User: A phenylalanine on a strand, near hydrophobic helix residues, marks this site on the sulfur reduction protein DsrE from Verrucomicrobiota.

The target is: MEQEQVPKARKLGILISVAPTHASFHHGLQLAAAALTAKDEVYLYCLDDAVAGVEDQRVQTLRGHGLRLFACAYACQRRKIVPGENALYGGLTLLNDVMSATDRFVSFN

The starting nanobody is: QVQLQESGGGLVQPGGSLRLSCIASGRTGLVYTTGWFRQVPGKERTFVSGIVLDTGWTYYVNSVKGRFTISRDRAKNTVYLQMNSLKPEDTAVYYCAARTLLRPGAYWGQGTQVTVSS

Folding the sequences together gives this model.
Amino acid sequence: MEQEQVPKARKLGILISVAPTHASFHHGLQLAAAALTAKDEVYLYCLDDAVAGVEDQRVQTLRGHGLRLFACAYACQRRKIVPGENALYGGLTLLNDVMSATDRFVSFN
Amino acid sequence: QVQLQESGGGLVQPGGSLRLSCIASGRTGLVYTTGWFRQVPGKERTFVSGIVLDTGWTYYVNSVKGRFTISRDRAKNTVYLQMNSLKPEDTAVYYCAARTLLRPGAYWGQGTQVTVSS
């Protein structure tokens, strides 16, 4: 280990619960973009209205830069959003595992 | 690593039924979702049905809703697709896919042929 330790990528979890048109959605993506630039691993979990943003162009651009994308299956079901290949879909167990796997976890509501 | 093996395809008449199986092996405890996709030659693979394994929540494309049922047997690491009231347009190679936290993409099986013809 480099002496106090070998630097490893930090793992940032971000929860967004508002629609893609909401300012907080944009702010969450700005944090994700900054963290990706800083070489962090970024995990974005879309809850509630944010599940409509899985195919949002801004989100897909960040996926091209390494963003790990997750979405609430229940929220998709209620909104008649068919799951695709661009996110990992799950329930509260998946959310808990994302929170446990990350070093910091922040929400945008 | 997760490995998937599909089975249960075959030739049936319109209105008939088939049950597809997808057996998972390897690090199966890391699988959060399993889904079925289908592909007609010359076209892109399309979503059919999926299940979120820890909650049991299921999803279907509209064209199969009410006719197909996805289910799971946790003890056997197996997901099933019960296909009833089959139509010629259901003819395709059916693929099983599994998603984990280990990688962004899905693990895929080799596919099983379903043919609906009189």

How should I read the variants?

Reply: Every structure and every effect on binding described here is a computational prediction, not a measurement. Each variant is compared with the parent, the best design so far. Mutated residues are the nanobody's, and the partners they touch are the target's. Numbering is sequential along each chain, not an antibody scheme.

User: Leu101 in CDR3 rests against target Phe70, Leu94, Asp97 and Val98, and its backbone hydrogen-bonds to Arg68. What does L101Q do?

Reply: Computed binding goes down sharply, and no reliable pose emerges. A polar amide probably suits this largely hydrophobic patch poorly.

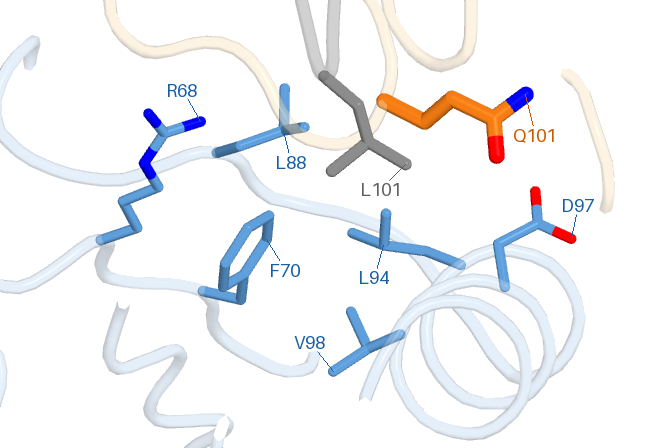
L101Q is shown with the old side chain gray, the new one orange, and target residues, including Phe70, Leu94 and Val98, blue. Each close-up shows one of several predicted models, with close polar atoms joined by dashes; a bond that most other predictions lack is treated as absent in the text.

User: Asp54 in CDR2 hydrogen-bonds to target Thr93. Arg99 in CDR3 bonds to the backbone of Glu85 and Ala87 and touches Leu88. What about D54E with R99F?

Reply: The pair is predicted to be tolerated, without displacing the parent. Glu54 keeps the Thr93 bond, Phe99 lies against Glu85 and Leu88, and nanobody Thr33 gains a bond to the Tyr89 backbone. These contacts may offset the arginine's lost bonds.

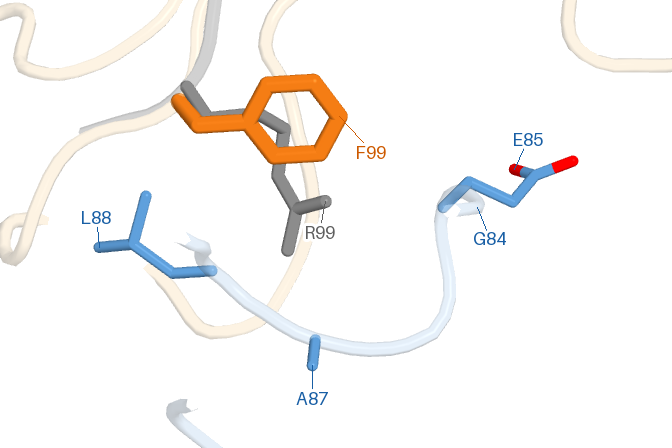
R99F appears beside target Glu85, Ala87 and Leu88.

User: How does L101V fare, shortening the leucine that meets target Phe70 and the neighbouring helix?

Reply: It is a poorer predicted binder. Valine keeps only Phe70, and the Arg68 bond disappears. Hydrophobic character seems insufficient without reach.

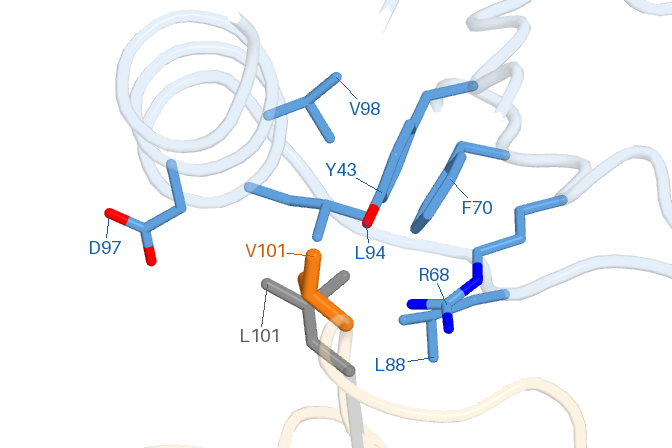
L101V is drawn with target Arg68, Phe70, Leu94 and Val98.

User: And L101E, in the same patch?

Reply: That brings a large predicted loss, with no dependable pose. Burying a carboxylate is probably costly, especially near target Asp97.

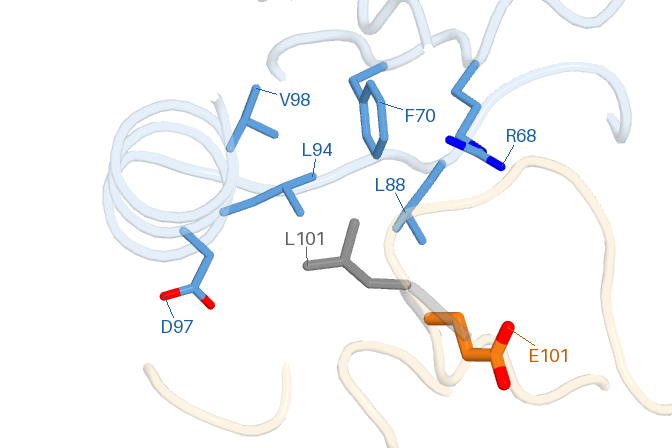
L101E appears near target Phe70, Leu94 and Asp97.

User: What if D54Q and L101W alter the partners of target Thr93 and Phe70 together?

Reply: The combination is predicted to be severely damaging, and the nanobody cannot be placed with confidence. Tryptophan may be too bulky, the acid at 54 may be missed, or both.

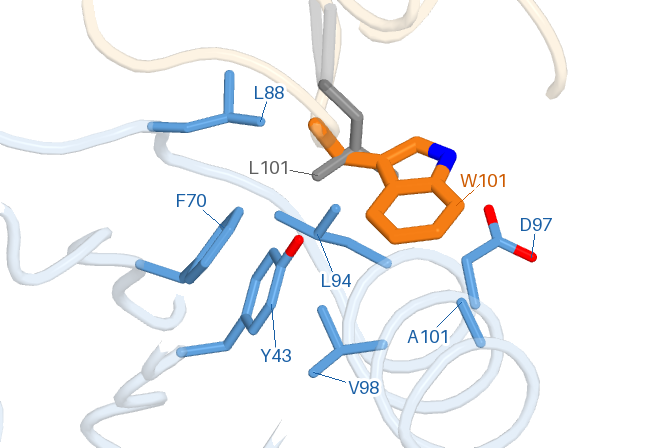
L101W is shown among target Tyr43, Phe70, Leu94 and Val98.

User: In CDR3, Leu102 grazes target Arg68 and Pro104 leans on it. What follows from L102V with P104L?

Reply: The modelled interface deteriorates. Leu104 reaches Gly66 and Arg68, and the Val102 backbone bonds to Arg68, but nanobody Leu101 and Arg99 lose their bonds to Arg68 and Ala87, respectively. The loop may shift, though neither mutation can be singled out.

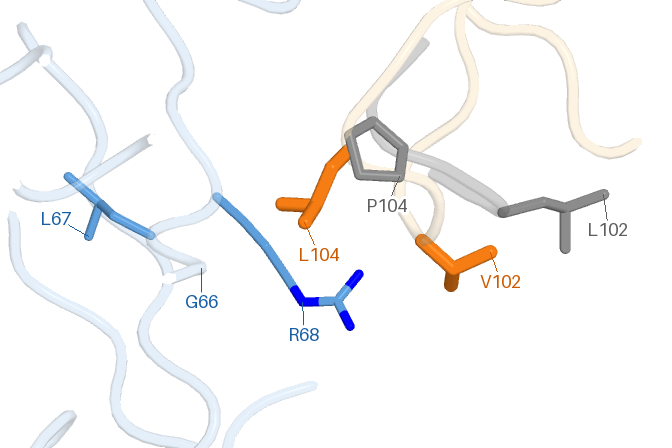
P104L and L102V appear with target Gly66, Leu67 and Arg68.

User: Tyr32 in CDR1 contacts target Leu88 and Leu94 and hydrogen-bonds to Asp97. What happens with Y32G?

Reply: Computed binding goes down. Glycine makes no lasting contact, so losing the ring's packing and its polar link is the likely cause.

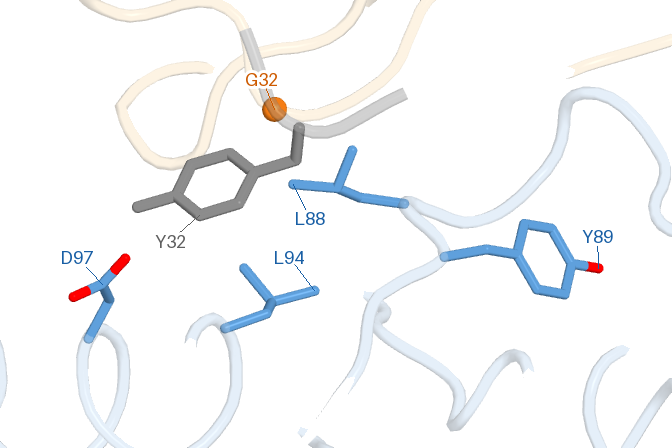
Y32G is drawn beside target Leu88, Leu94 and Asp97.

User: What about R99P, replacing the arginine that bonds to the target backbone at Glu85 and Ala87?

Reply: This is predicted to be damaging. Pro99 touches only Leu88, which nanobody Tyr32 no longer contacts. Since the phenylalanine variant also lacks those bonds, proline's rigid backbone or smaller surface may be the trouble.

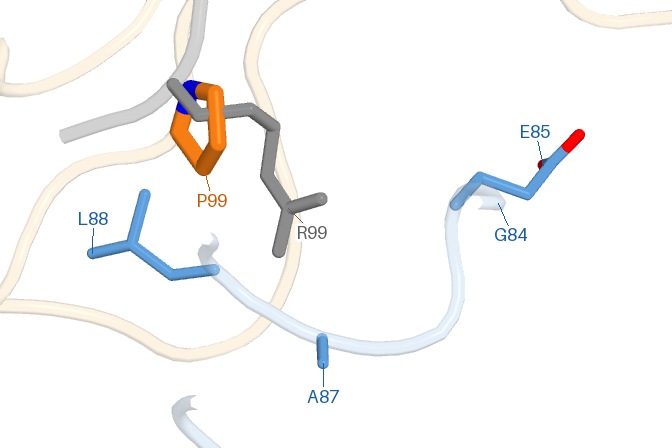
R99P appears with target Glu85, Ala87 and Leu88.

User: D54L swaps the partner of target Thr93 for a similarly sized hydrocarbon. What is the result?

Reply: The variant is a far poorer predicted binder, with no trustworthy pose. Leucine's side chain cannot accept a hydrogen bond, which plausibly matters here.

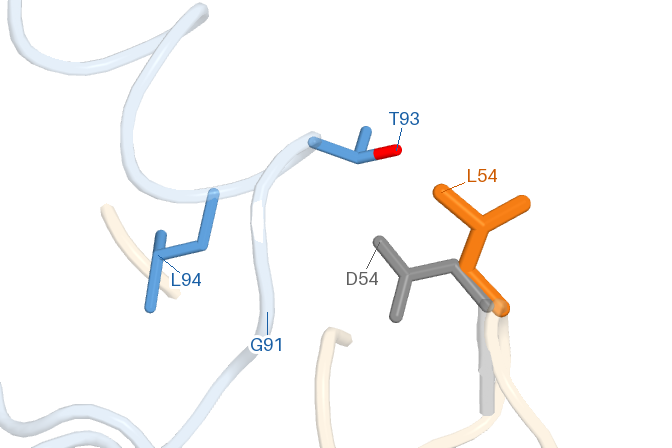
D54L, laid onto the parent's pose, is shown near target Gly91, Thr93 and Leu94.

User: Val52 in CDR2 sits against target Ala73 and Gly90, and Leu101 occupies the Phe70 patch. How do V52A and L101I fare together?

Reply: They give a predicted loss. Ala52 only brushes Ala73 and Tyr89, while Ile101 keeps Arg68, Phe70 and Asp97 but loses Leu94 and Val98. Thinner packing at either position could be responsible.

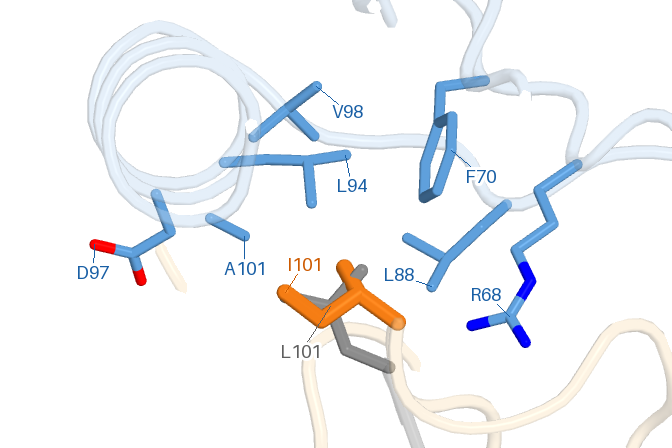
L101I is drawn among target Phe70, Leu94, Asp97 and Val98.

User: And D54G, removing the side chain that bonds to target Thr93?

Reply: Computed binding goes down steeply, leaving the pose uncertain. With both glycine and leucine faring badly, the missing carboxylate is a likelier explanation than crowding.

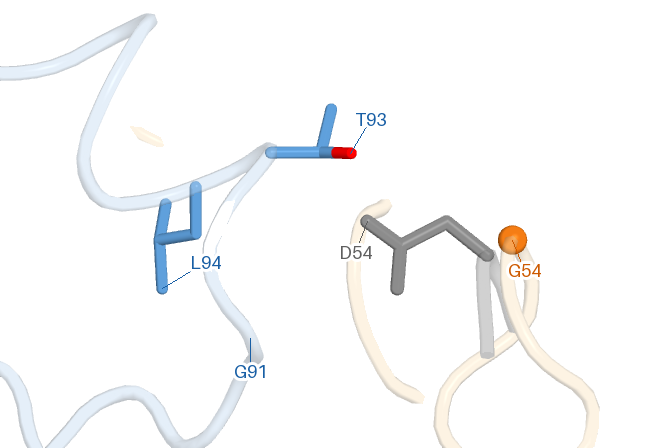
D54G appears beside target Gly91, Thr93 and Leu94.

User: D54S changes that Thr93 partner again, alongside Y59F in CDR2, where tyrosine touches target Pro83. What happens?

Reply: The modelled interface deteriorates. Phe59 keeps Pro83 and adds Ala73 and Gln77, but Ser54 has no stable partner and nanobody Trp57 loses Ala73. Serine may be too short, though the two effects cannot be separated.

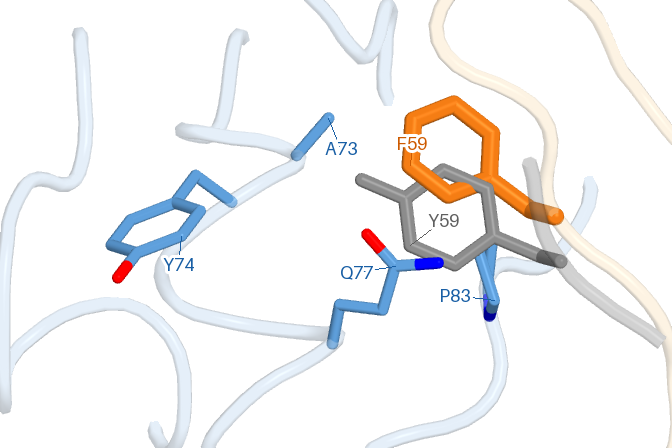
Y59F is shown with target Ala73, Gln77 and Pro83.

User: Leu30 in CDR1 has no consistent contact with the target. What does L30Y do?

Reply: It is predicted to be advantageous, and this variant becomes the parent. Tyr30 has no consistent partner either, so the contacts do not explain the gain.

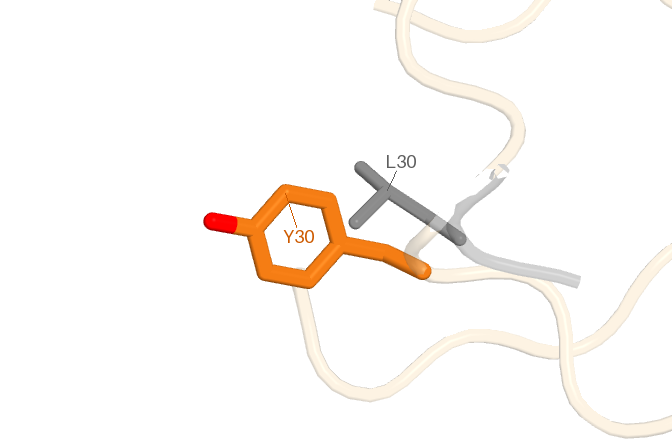
L30Y is shown with no target residue close enough to draw.

User: In this parent, Leu101 touches target Tyr43, Phe70 and Asp97, with its backbone bonded to Arg68. What about L101F?

Reply: The modelled interface improves greatly, and the mutation is carried forward. Phe101 retains those contacts and adds target Leu88, Leu94, Val98 and Ala101. Nanobody Tyr32 also gains bonds to the backbone of Thr93 and Leu94, although Arg99 loses its bond to the Glu85 backbone. The flat, nonpolar ring probably fills the patch more completely than leucine, isoleucine or valine, without the cost of burying a polar group.

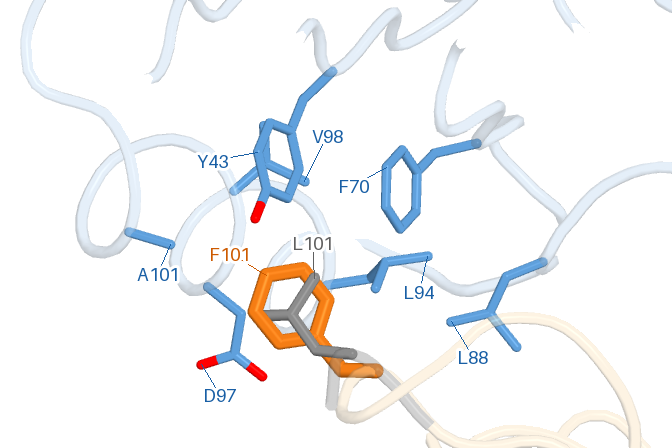
L101F appears among target Tyr43, Phe70, Leu88, Leu94 and Val98.

User: Trp57 in CDR2 covers target Ala73, Cys76, Gln77 and Pro83. How does W57I compare?

Reply: Computed binding is essentially unchanged, so the parent stays. Ile57 meets Ala73, Tyr74 and Gln77, suggesting that this surface accepts more than one hydrophobic shape.

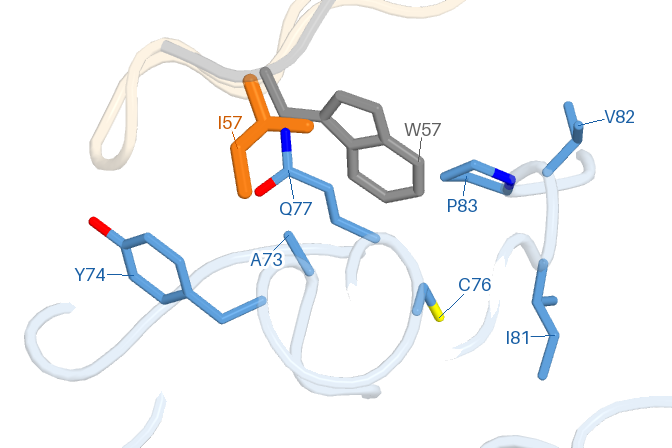
W57I is drawn with target Ala73, Tyr74, Cys76, Gln77 and Pro83.

User: Thr100 in CDR3 only skims target Arg68 and Leu88. What comes of T100V?

Reply: There is a large predicted loss. Val100 still skims Leu88, while contacts shift elsewhere, with nanobody Tyr32 losing its Thr93 bond. Direct contacts do little to explain this; the threonine hydroxyl may help hold the loop's shape.

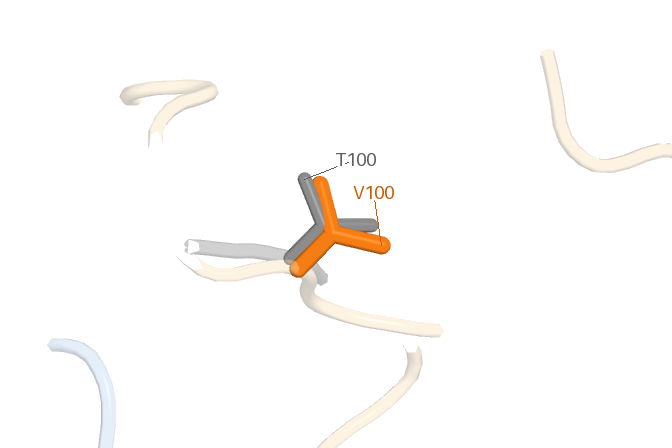
T100V appears with no target residue near enough to include.

User: Thr33 in CDR1 rests on target Tyr89. What if T33Q accompanies T100S, at that lightly touching CDR3 position?

Reply: The variant is a better predicted binder and becomes the parent. Gln33 contacts Leu88 and Tyr89 and bonds to the Tyr89 backbone, while Ser100 remains peripheral. Nanobody Tyr30 now reaches Asp97, and Arg99 trades a Glu85 salt bridge for bonds to the backbone of Glu85 and Ala87. Glutamine's longer reach may suit the strand while serine preserves a useful hydroxyl, but neither earns the credit alone.

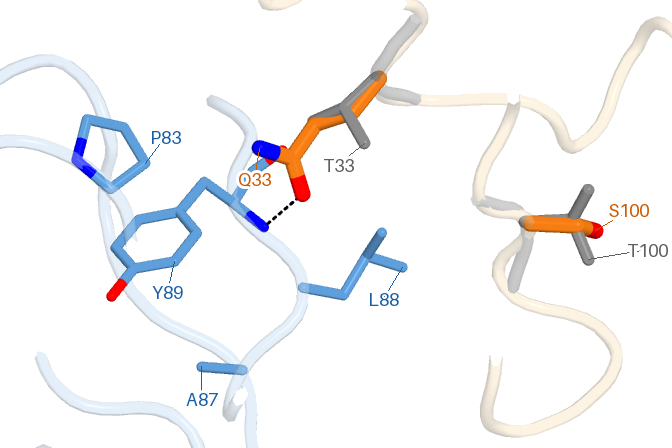
T33Q and T100S are shown with target Ala87, Leu88 and Tyr89.

User: Tyr30 now lies against target Asp97, and Arg103 in CDR3 hardly meets Arg68. What about Y30H with R103F?

Reply: Predicted binding holds level, and the parent is kept. His30 hydrogen-bonds to Asp97, while Phe103 stays marginal. One modest contact may simply replace another.

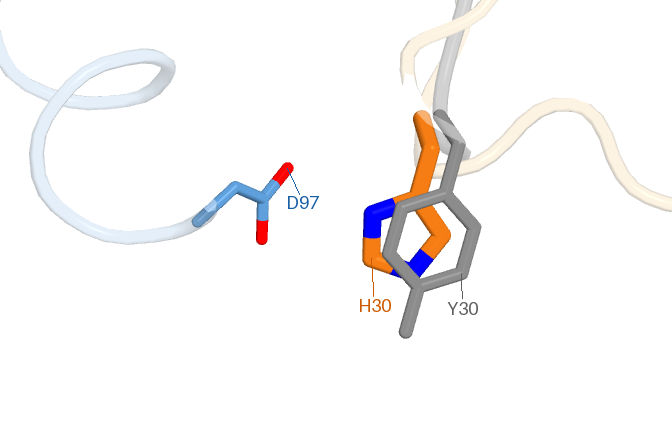
Y30H is drawn beside target Asp97.

User: Tyr32 contacts target Leu88, Thr93 and Leu94, bonding to Asp97 and the helix backbone. How does Y32H fare?

Reply: It is predicted to be tolerated, but is not carried forward. His32 keeps the packing and the Asp97 bond. Its bonds to the backbone go, while nanobody Asp54 gains others at Leu92 and Thr93. A smaller polar ring apparently supplies much that glycine cannot.

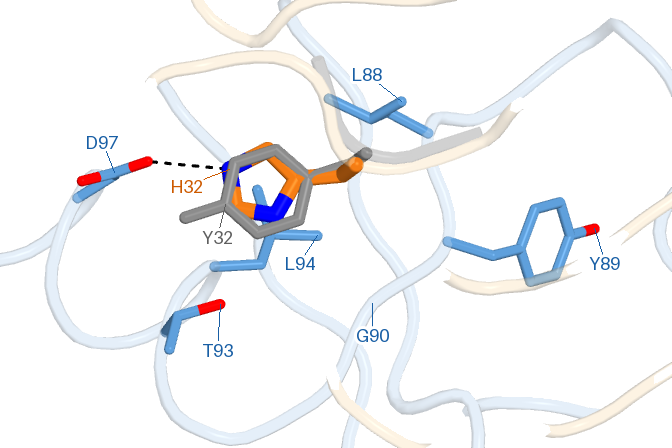
Y32H appears with target Leu88, Thr93, Leu94 and Asp97.

User: Which design is best overall?

Reply: The one carrying L30Y, T33Q, T100S and L101F is a far better predicted binder than the start, with a confidently modelled interface.

Its sequence is: QVQLQESGGGLVQPGGSLRLSCIASGRTGYVYQTGWFRQVPGKERTFVSGIVLDTGWTYYVNSVKGRFTISRDRAKNTVYLQMNSLKPEDTAVYYCAARSFLRPGAYWGQGTQVTVSS

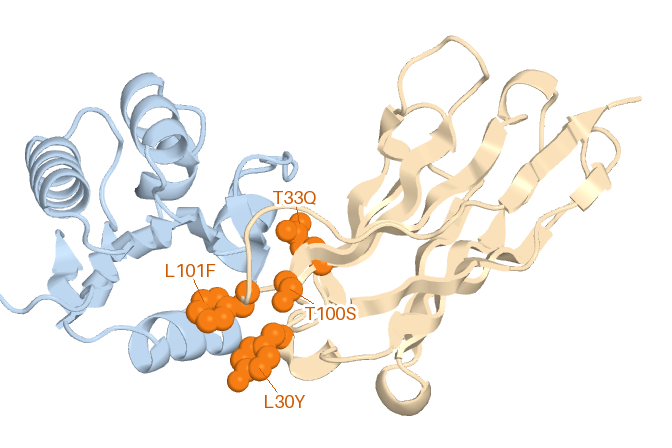
The whole complex shows the target pale blue and the nanobody pale orange, with side chains that differ from the start as orange spheres.

User: What does this target want from a binder?

Reply: The predictions favor phenylalanine at nanobody position 101, filling the patch around target Tyr43, Phe70, Leu94 and Val98. They also favor a hydrogen-bonding ring at 32 facing Asp97, and an acid at 54 near Thr93. Glutamine at 33 with serine at 100 is advantageous as a pair, as is tyrosine alone at 30. Hydrophobic side chains at 52, 57 and 59 cover the surface around Ala73 and Pro83, with some latitude at 57, while Arg99 bonds to the target backbone but appears replaceable.

They argue against polar, acidic or shorter side chains at 101, leucine or glycine at 54, glycine at 32 and proline at 99. Valine at 100 is also strongly disfavored, even though that position scarcely meets the target.